Engineer: The target is a DRTGG domain-containing protein from a Clostridiaceae bacterium.

Target sequence: MAYQINHPLKVEEVISALSLNLITDIYDNREVSTGYCCDMLSWVISKLEATACWFTILNSLNVIAVATLSDCPMVVITECEGQIDPNVIVKAKEERVVICSTPMNSFMAACALHNLFNSSSED

Starting nanobody, numbered sequentially along the chain: QVQLVESGGGLVQAGGSLRLSCAVSGRTDGILVFGWFRQAPGKEREFVAGIKSKSDSTYVADSAKGRFTISRDNAKNSVYLQMDSLKPEDTALYYCAAIFPRVDAYGYSEGDYDYWGQGTQVTVSS

Folding the sequences together gives this model.
Amino acid sequence: MAYQINHPLKVEEVISALSLNLITDIYDNREVSTGYCCDMLSWVISKLEATACWFTILNSLNVIAVATLSDCPMVVITECEGQIDPNVIVKAKEERVVICSTPMNSFMAACALHNLFNSSSED
Amino acid sequence: QVQLVESGGGLVQAGGSLRLSCAVSGRTDGILVFGWFRQAPGKEREFVAGIKSKSDSTYVADSAKGRFTISRDNAKNSVYLQMDSLKPEDTALYYCAAIFPRVDAYGYSEGDYDYWGQGTQVTVSS
């Protein structure tokens, strides 16, 4: 069953509304129309859509490679207060992958994004 | 079990245009990136352009920026390289290539690509 939303969001809007810590730049401020929660990279690279905000507790270089090849608009590292290996940050910037962090767990972050997708433009 | 077959190469005058095609067949679900590479005589094979299958977002080597455009047509299972403003230094054997799912590749080096075509020759006369 396809995931239904009222309207897509820009990366910048997701960051602001969820109070995410931006680690990189926003770059092209791409559209986000779904979310994905998964920490098993082999599943992620198979299933992650190019319009998905990817929530994960992983913070390794492989996250950057998977996000790059899947061309997802943003990665949110959950249960993370911003301490990320400098080498991962450097690679994310080189590949223009948007990385954010949040202390929320993936469930709470995904629920917040879901509520944002379903808000009306009159809110 | 992916097959890639290039076509559209030939002889063209400098300043001219040529469109290369790559017919894609076999087990194509899961391919993440299609790319074009080229190899001039006596040189290493080099990246030219790539297209990400999930988004159709493209990226192009500096030597080809503004001149070459990669695209695809999913209905025809084909990937294209439109080459404009051709120069004699563009003379090379052009290869179509594809990345199957992996967690350690970025799509810029030939080592990232799992499947390769046989190549099509492009010759640009001065």
């Amino acid at each position: 069953m396809a995931y239904q939303i009222n309207h897509p969001l820009k990366v910048e809007e997701v960051i602001s509304a969820l109070s995410l810590n931006l680690i990189t730049d926003i770059y092209d401020n791409r559209e986000v129309s779904t979310g994905y929660c998964c920490d098993m990279l082999s599943w992620v690279i198979s299933k992650l859509e190019a319009t998905a905000c990817w929530f994960t507790i992983l913070n390794s270089l492989n996250v950057i490679a998977v996000a790059t090849l899947s061309d997802c608009p943003m990665v949110v590292i959950t249960e993370c207060e911003g301490q990320i290996d400098p080498n991962v940050i450097v690679k994310a910037k080189e590949e223009r992958v948007v990385i954010c962090s949040t202390p929320m767990n993936s469930f709470m972050a995904a629920c917040a994004l879901h509520n944002l997708f379903n808000s009306s433009s009159e809110d | 079990q992916v097959q890639l077959v290039e076509s559209g190469g030939g002889l063209v005058q400098a300043g001219g245009s040529l469109r290369l095609s790559c017919a894609v067949s076999g087990r194509t679900d899961g391919i993440l990136v299609f790319g074009w590479f080229r190899q001039a005589p006596g040189k290493e094979r080099e990246f030219v352009a790539g297209i990400k299958s999930k988004s159709d977002s493209t990226y192009v080597a500096d030597s080809a920026k503004g001149r070459f455009t990669i695209s695809r047509d999913n209905a025809k299972n084909s990937v294209y390289l439109q080459m404009d403003s051709l120069k004699p230094e563009d003379t090379a054997l052009y290869y179509c290539a594809a990345i199957f799912p992996r967690v350690d590749a970025y799509g810029y080096s030939e080592g990232d690509y799992d499947y390769w075509g046989q190549g099509t020759q492009v010759t640009v006369s001065s």

Analyst: Every structure and binding effect here is a prediction, and none of these binders has been made or tested.

Engineer: What does L32V do in the binder's CDR1?

Analyst: Predicted binding is weaker. L32 rests against the target's I45 and L69, while the mutant has no reliable placement. Valine is also hydrophobic but one carbon shorter, so it may not reach that pair.

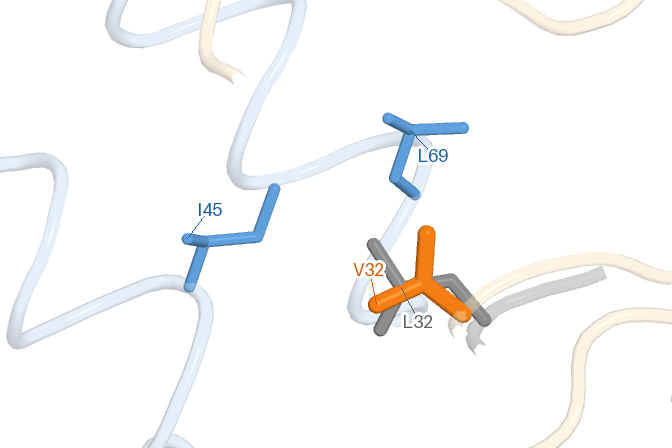
L32V beside target I45 and L69, with the old side chain gray, the new one orange and target residues blue. Throughout, dashed lines are the polar contacts of just the one model drawn; some don't hold up in repeat predictions, and the text doesn't count them.

Engineer: What about D104L, in CDR3?

Analyst: It makes predicted binding much weaker. D104 only grazes the target's A65, and no dependable complex emerges with leucine. So faint a contact doesn't explain the loss; aspartate may help shape the loop.

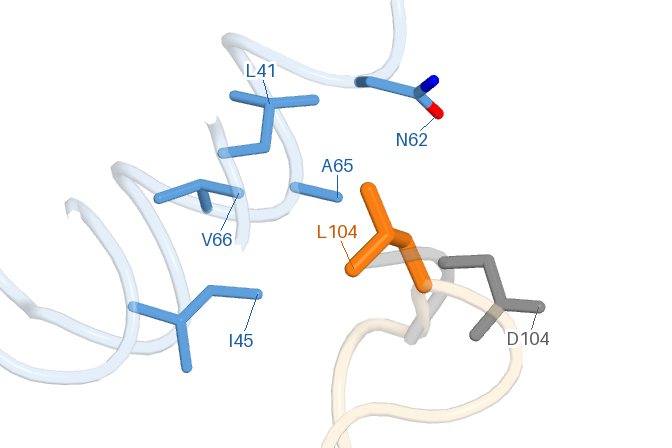
D104L with target L41, I45, N62, A65 and V66.

Engineer: And R102D together with D104T?

Analyst: Predicted binding is far weaker. The binder's R102 just brushes target I45 and L69, and the mutant's position is uncertain. The pair reverses one charge and removes another, and I can't separate their effects.

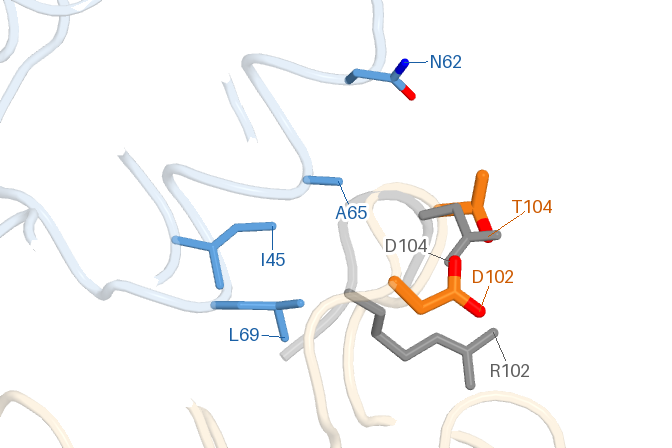
R102D and D104T with target I45, N62, A65 and L69.

Engineer: How does S109Y fare, further along CDR3?

Analyst: The prediction is weaker binding. S109 has no lasting contact with the target, and the tyrosine mutant doesn't settle into a clear pose, so contacts offer no explanation.

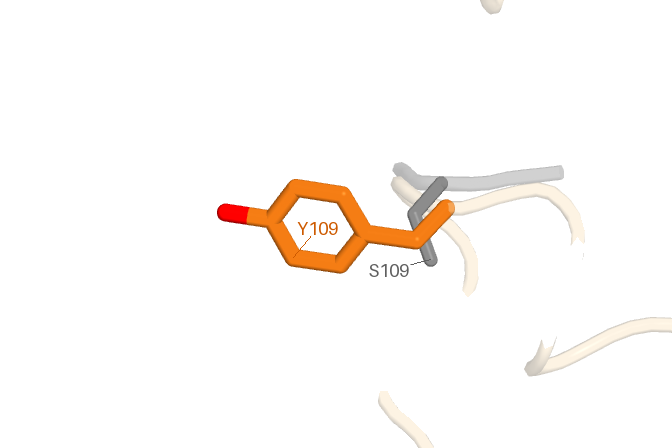
S109Y, with no target residue near enough to draw.

Engineer: Suppose we combine I99N and Y106L in CDR3.

Analyst: Much weaker binding is predicted, with no trustworthy pose. I99 lightly touches target L69, whereas Y106 lies across target I64, A65, T68, K91 and E95. Leucine may cover that patch less well than a flat ring, but the polar asparagine could also be responsible.

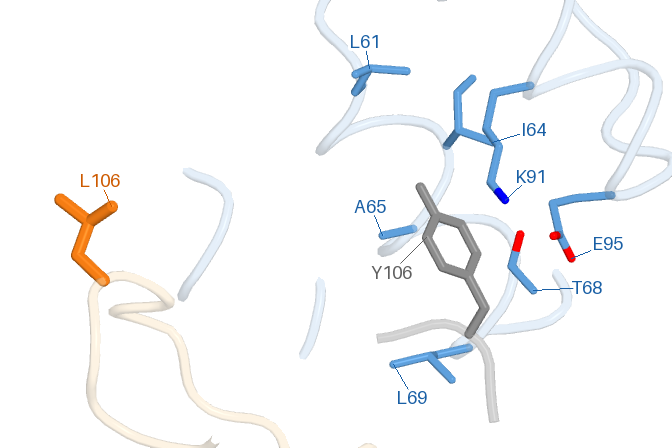
Y106L overlaid on the earlier design's pose, with target I64, A65, T68, K91 and E95.

Engineer: What happens with D104Y?

Analyst: Predicted binding becomes far weaker. The aspartate's light touch on target A65 gives way to an uncertain complex. Aliphatic and aromatic replacements both fare badly, which suggests that aspartate's small size or charge matters.

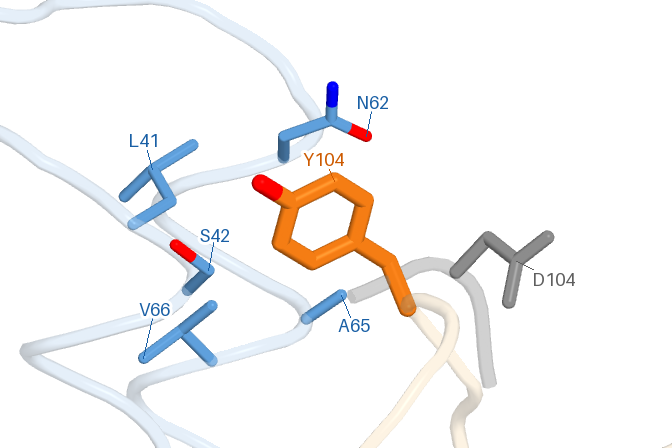
D104Y with target L41, S42, N62, A65 and V66.

Engineer: And S53V, in CDR2?

Analyst: Predicted binding is stronger, so this mutant replaces the starting design as the incumbent. Neither serine nor valine holds a steady target contact. Elsewhere, the backbone of binder V103 gains a hydrogen bond to target N62, while binder Y108 loses one to target E95. The benefit seems indirect, perhaps because branched valine restrains CDR2.

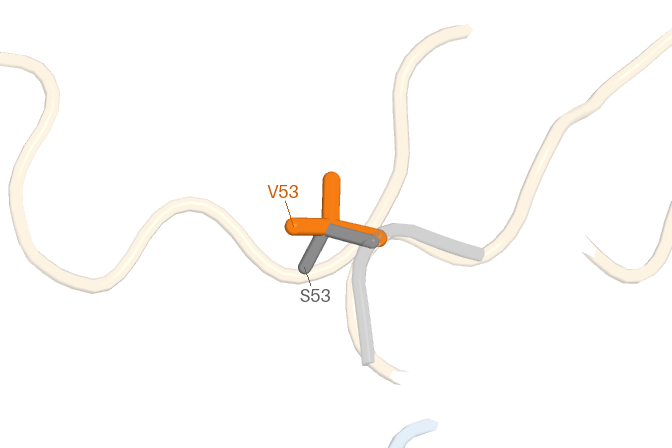
S53V, with no target residue within drawing range.

Engineer: With V53 in place, what does P101I do in CDR3?

Analyst: It weakens predicted binding. P101 sits against target I45, which isoleucine only skims, although binder V103 now meets I45. Proline's rigid ring may hold the loop in a shape that suits this surface.

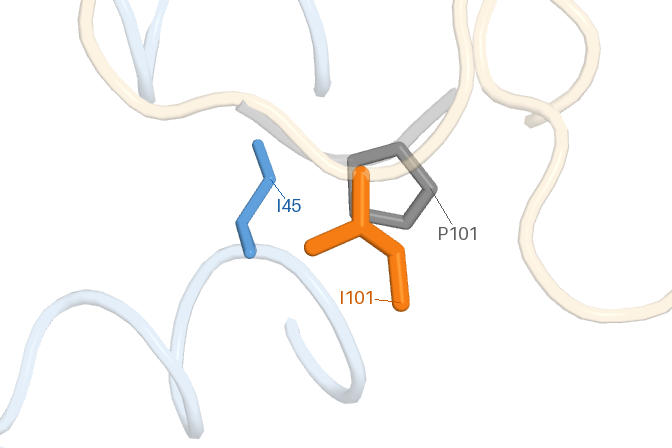
P101I next to target I45.

Engineer: What about D104H?

Analyst: Binding is predicted to be much weaker. Aspartate grazes target N62 and A65; histidine forms a hydrogen bond to N62, but the bond from binder V103's backbone to N62 disappears. A new hydrogen bond need not be a net gain, and this again fits a structural role for aspartate.

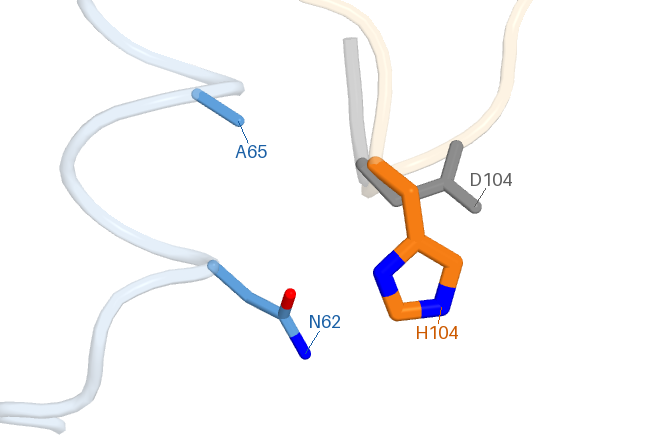
D104H with target N62 and A65.

Engineer: How do K52S and S57G fare together in CDR2?

Analyst: They leave predicted binding far weaker, with no reliable pose. K52 forms a salt bridge with target D71 and a hydrogen bond to the backbone of target T68, while S57 merely brushes D71. Serine lacks lysine's charge and reach, a likely cost, though the flexible glycine may contribute.

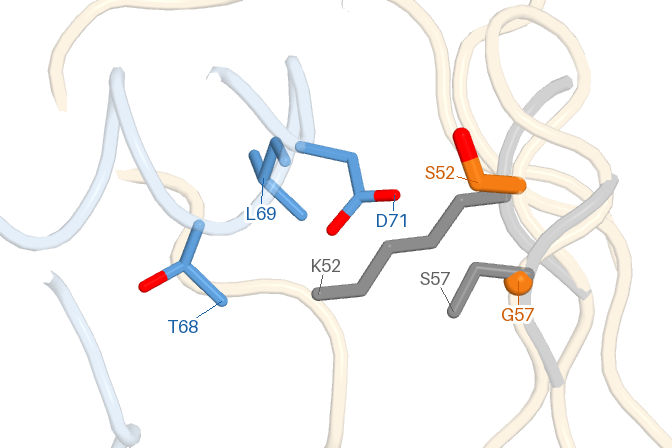
K52S and S57G overlaid on the earlier design's pose, with target T68, L69 and D71.

Engineer: And S55P, in the same loop?

Analyst: Far weaker binding is the prediction. S55 nestles against target D71 and hydrogen-bonds to it, whereas the mutant can't be placed with confidence. Proline has neither a hydroxyl nor a backbone NH to offer the carboxylate, and it may distort the turn.

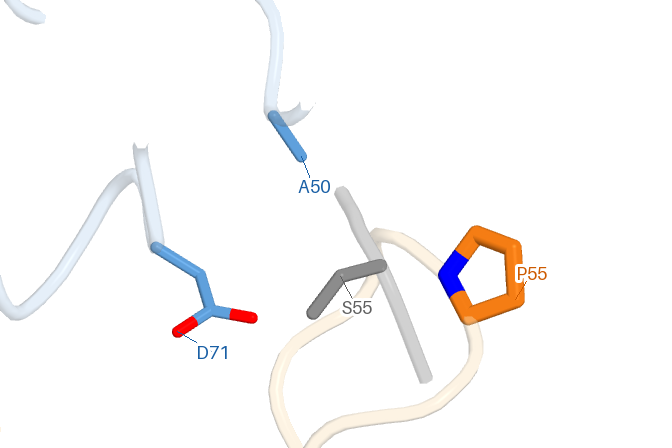
S55P overlaid on the earlier design's pose, with target A50 and D71.

Engineer: What if L32Y is paired with Y106L?

Analyst: Predicted binding is much weaker, and the pose is unresolved. Both mutations alter packing residues, L32 against target I45 and L69, and Y106 against the patch around target I64 and A65. Tyrosine may be too bulky at the first and leucine too small at the second, but neither is isolated.

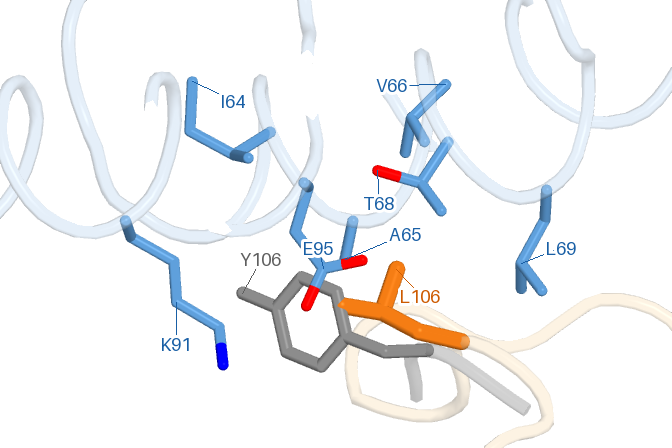
Y106L overlaid on the earlier design's pose, with target I64, A65, T68, K91 and E95.

Engineer: What does S55Y give?

Analyst: Much weaker predicted binding, with no clear pose. Tyrosine has a hydroxyl, but carries it much further out than the serine that bonds to target D71. Taken with proline, this suggests the position needs a small hydrogen-bond donor.

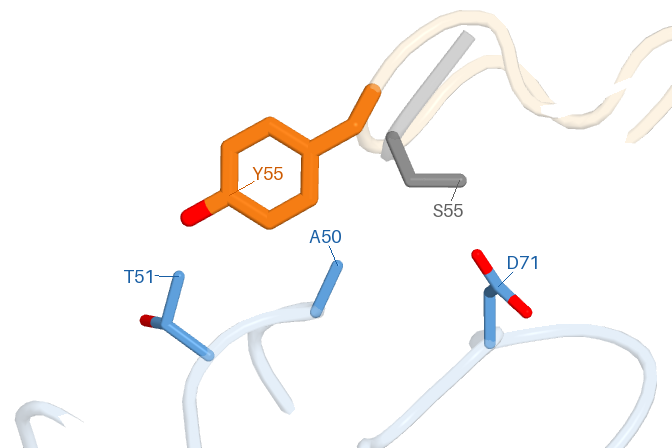
S55Y overlaid on the earlier design's pose, with target A50, T51 and D71.

Engineer: How about F100G in CDR3?

Analyst: Predicted binding comes out stronger, and G100 joins V53 in the incumbent. Neither residue makes a steady target contact, so contacts don't account for the gain. Removing the ring and freeing the backbone might let CDR3 sit more comfortably.

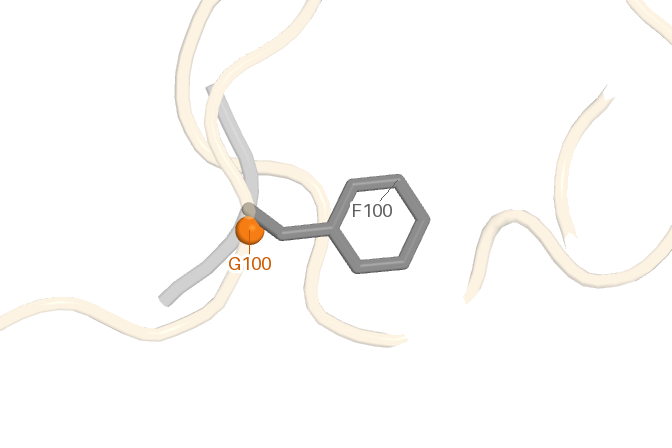
F100G, with no target residue close enough to show.

Engineer: On that background, what do P101K and Y106D do?

Analyst: They make predicted binding far weaker, and the placement is uncertain. In the incumbent, P101 skims target I45, while Y106 covers its usual patch and hydrogen-bonds to the backbone of target L61. Either new charge could be costly beside nonpolar surface, and aspartate also faces possible repulsion from target E95.

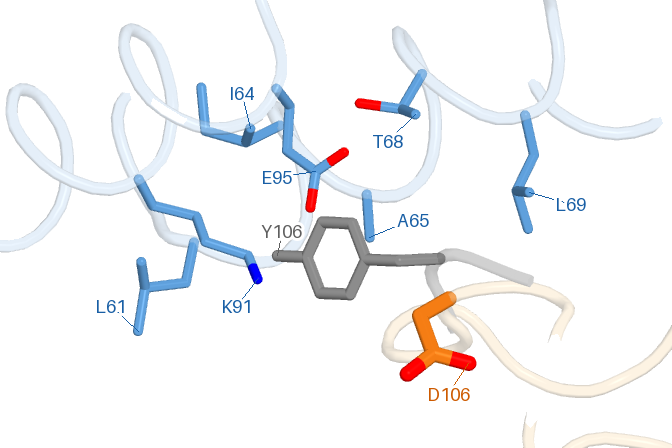
Y106D with target L61, I64, A65, T68, K91 and E95.

Engineer: And Y106R alone?

Analyst: Predicted binding is much weaker. Arginine could in principle pair with target E95, but no convincing complex appears. Tyrosine's packing and its bond to target L61 are both at stake. A flexible, charged chain probably substitutes poorly for a ring over target I64 and A65.

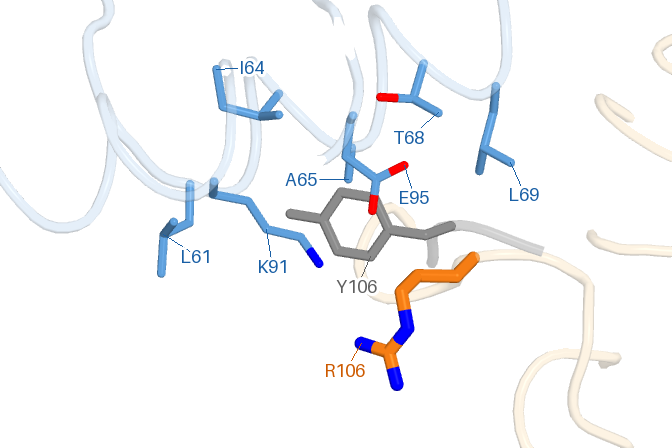
Y106R with target L61, I64, A65, T68, K91 and E95.

Engineer: What about V103I with Y106F?

Analyst: Stronger binding is predicted, and this mutant becomes the incumbent. I103 keeps valine's packing against target L41 and V66, and F106 keeps tyrosine's against target I64, A65, T68, K91 and E95. The hydrogen bonds to target N62 and L61 both go, so they appear dispensable. A closer hydrophobic fit may explain the gain, but neither mutation can be credited alone.

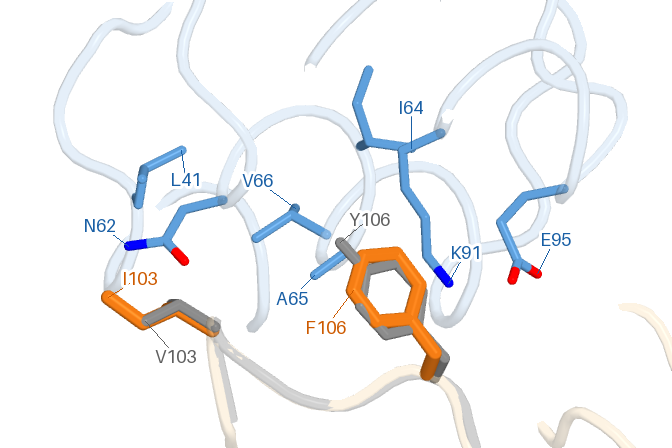
V103I and Y106F with target L41, N62, I64, A65, V66, K91 and E95.

Engineer: Which design is best overall?

Analyst: The one carrying S53V, F100G, V103I and Y106F. Its predicted binding is far stronger than the starting design's, and its modelled interface is confident.

Final sequence: QVQLVESGGGLVQAGGSLRLSCAVSGRTDGILVFGWFRQAPGKEREFVAGIKVKSDSTYVADSAKGRFTISRDNAKNSVYLQMDSLKPEDTALYYCAAIGPRIDAFGYSEGDYDYWGQGTQVTVSS

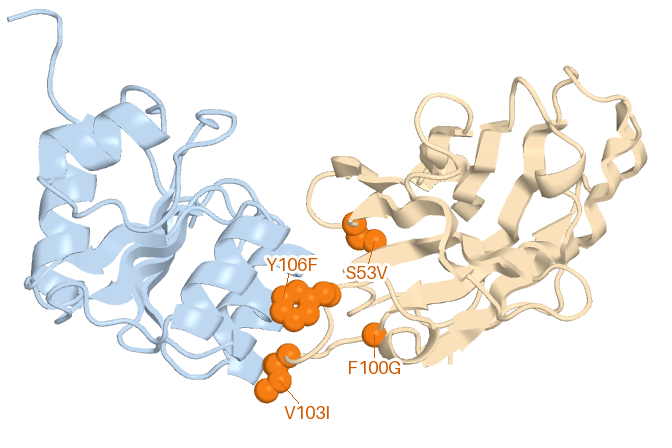
The whole final complex, with the target pale blue, the binder pale orange and side chains that differ from the start as orange spheres.

Engineer: So what does this target want from a binder?

Analyst: The predictions favor hydrophobic cover for its helical surface. Binder L32 meets target I45 and L69, I99 meets L69, and I103 meets L41 and V66. Binder position 106 suits an aromatic ring across I64, A65, T68, K91 and E95, with no apparent need for a hydroxyl.

They also favor polar anchors from CDR2. Binder K52 supplies a long, positive partner for target D71 and bonds to T68's backbone, while S55 gives D71 a small donor. Binder K54, never varied here, hydrogen-bonds to target S70 and the backbones of I45 and L48.

Within the binder's loops, the predictions favor V53 and G100 and retaining P101 and D104, though these touch the target little or not at all. They argue against shortening L32, placing proline or a bulky ring at 55, putting tyrosine at 109, or exchanging the ring at 106 for a charged side chain.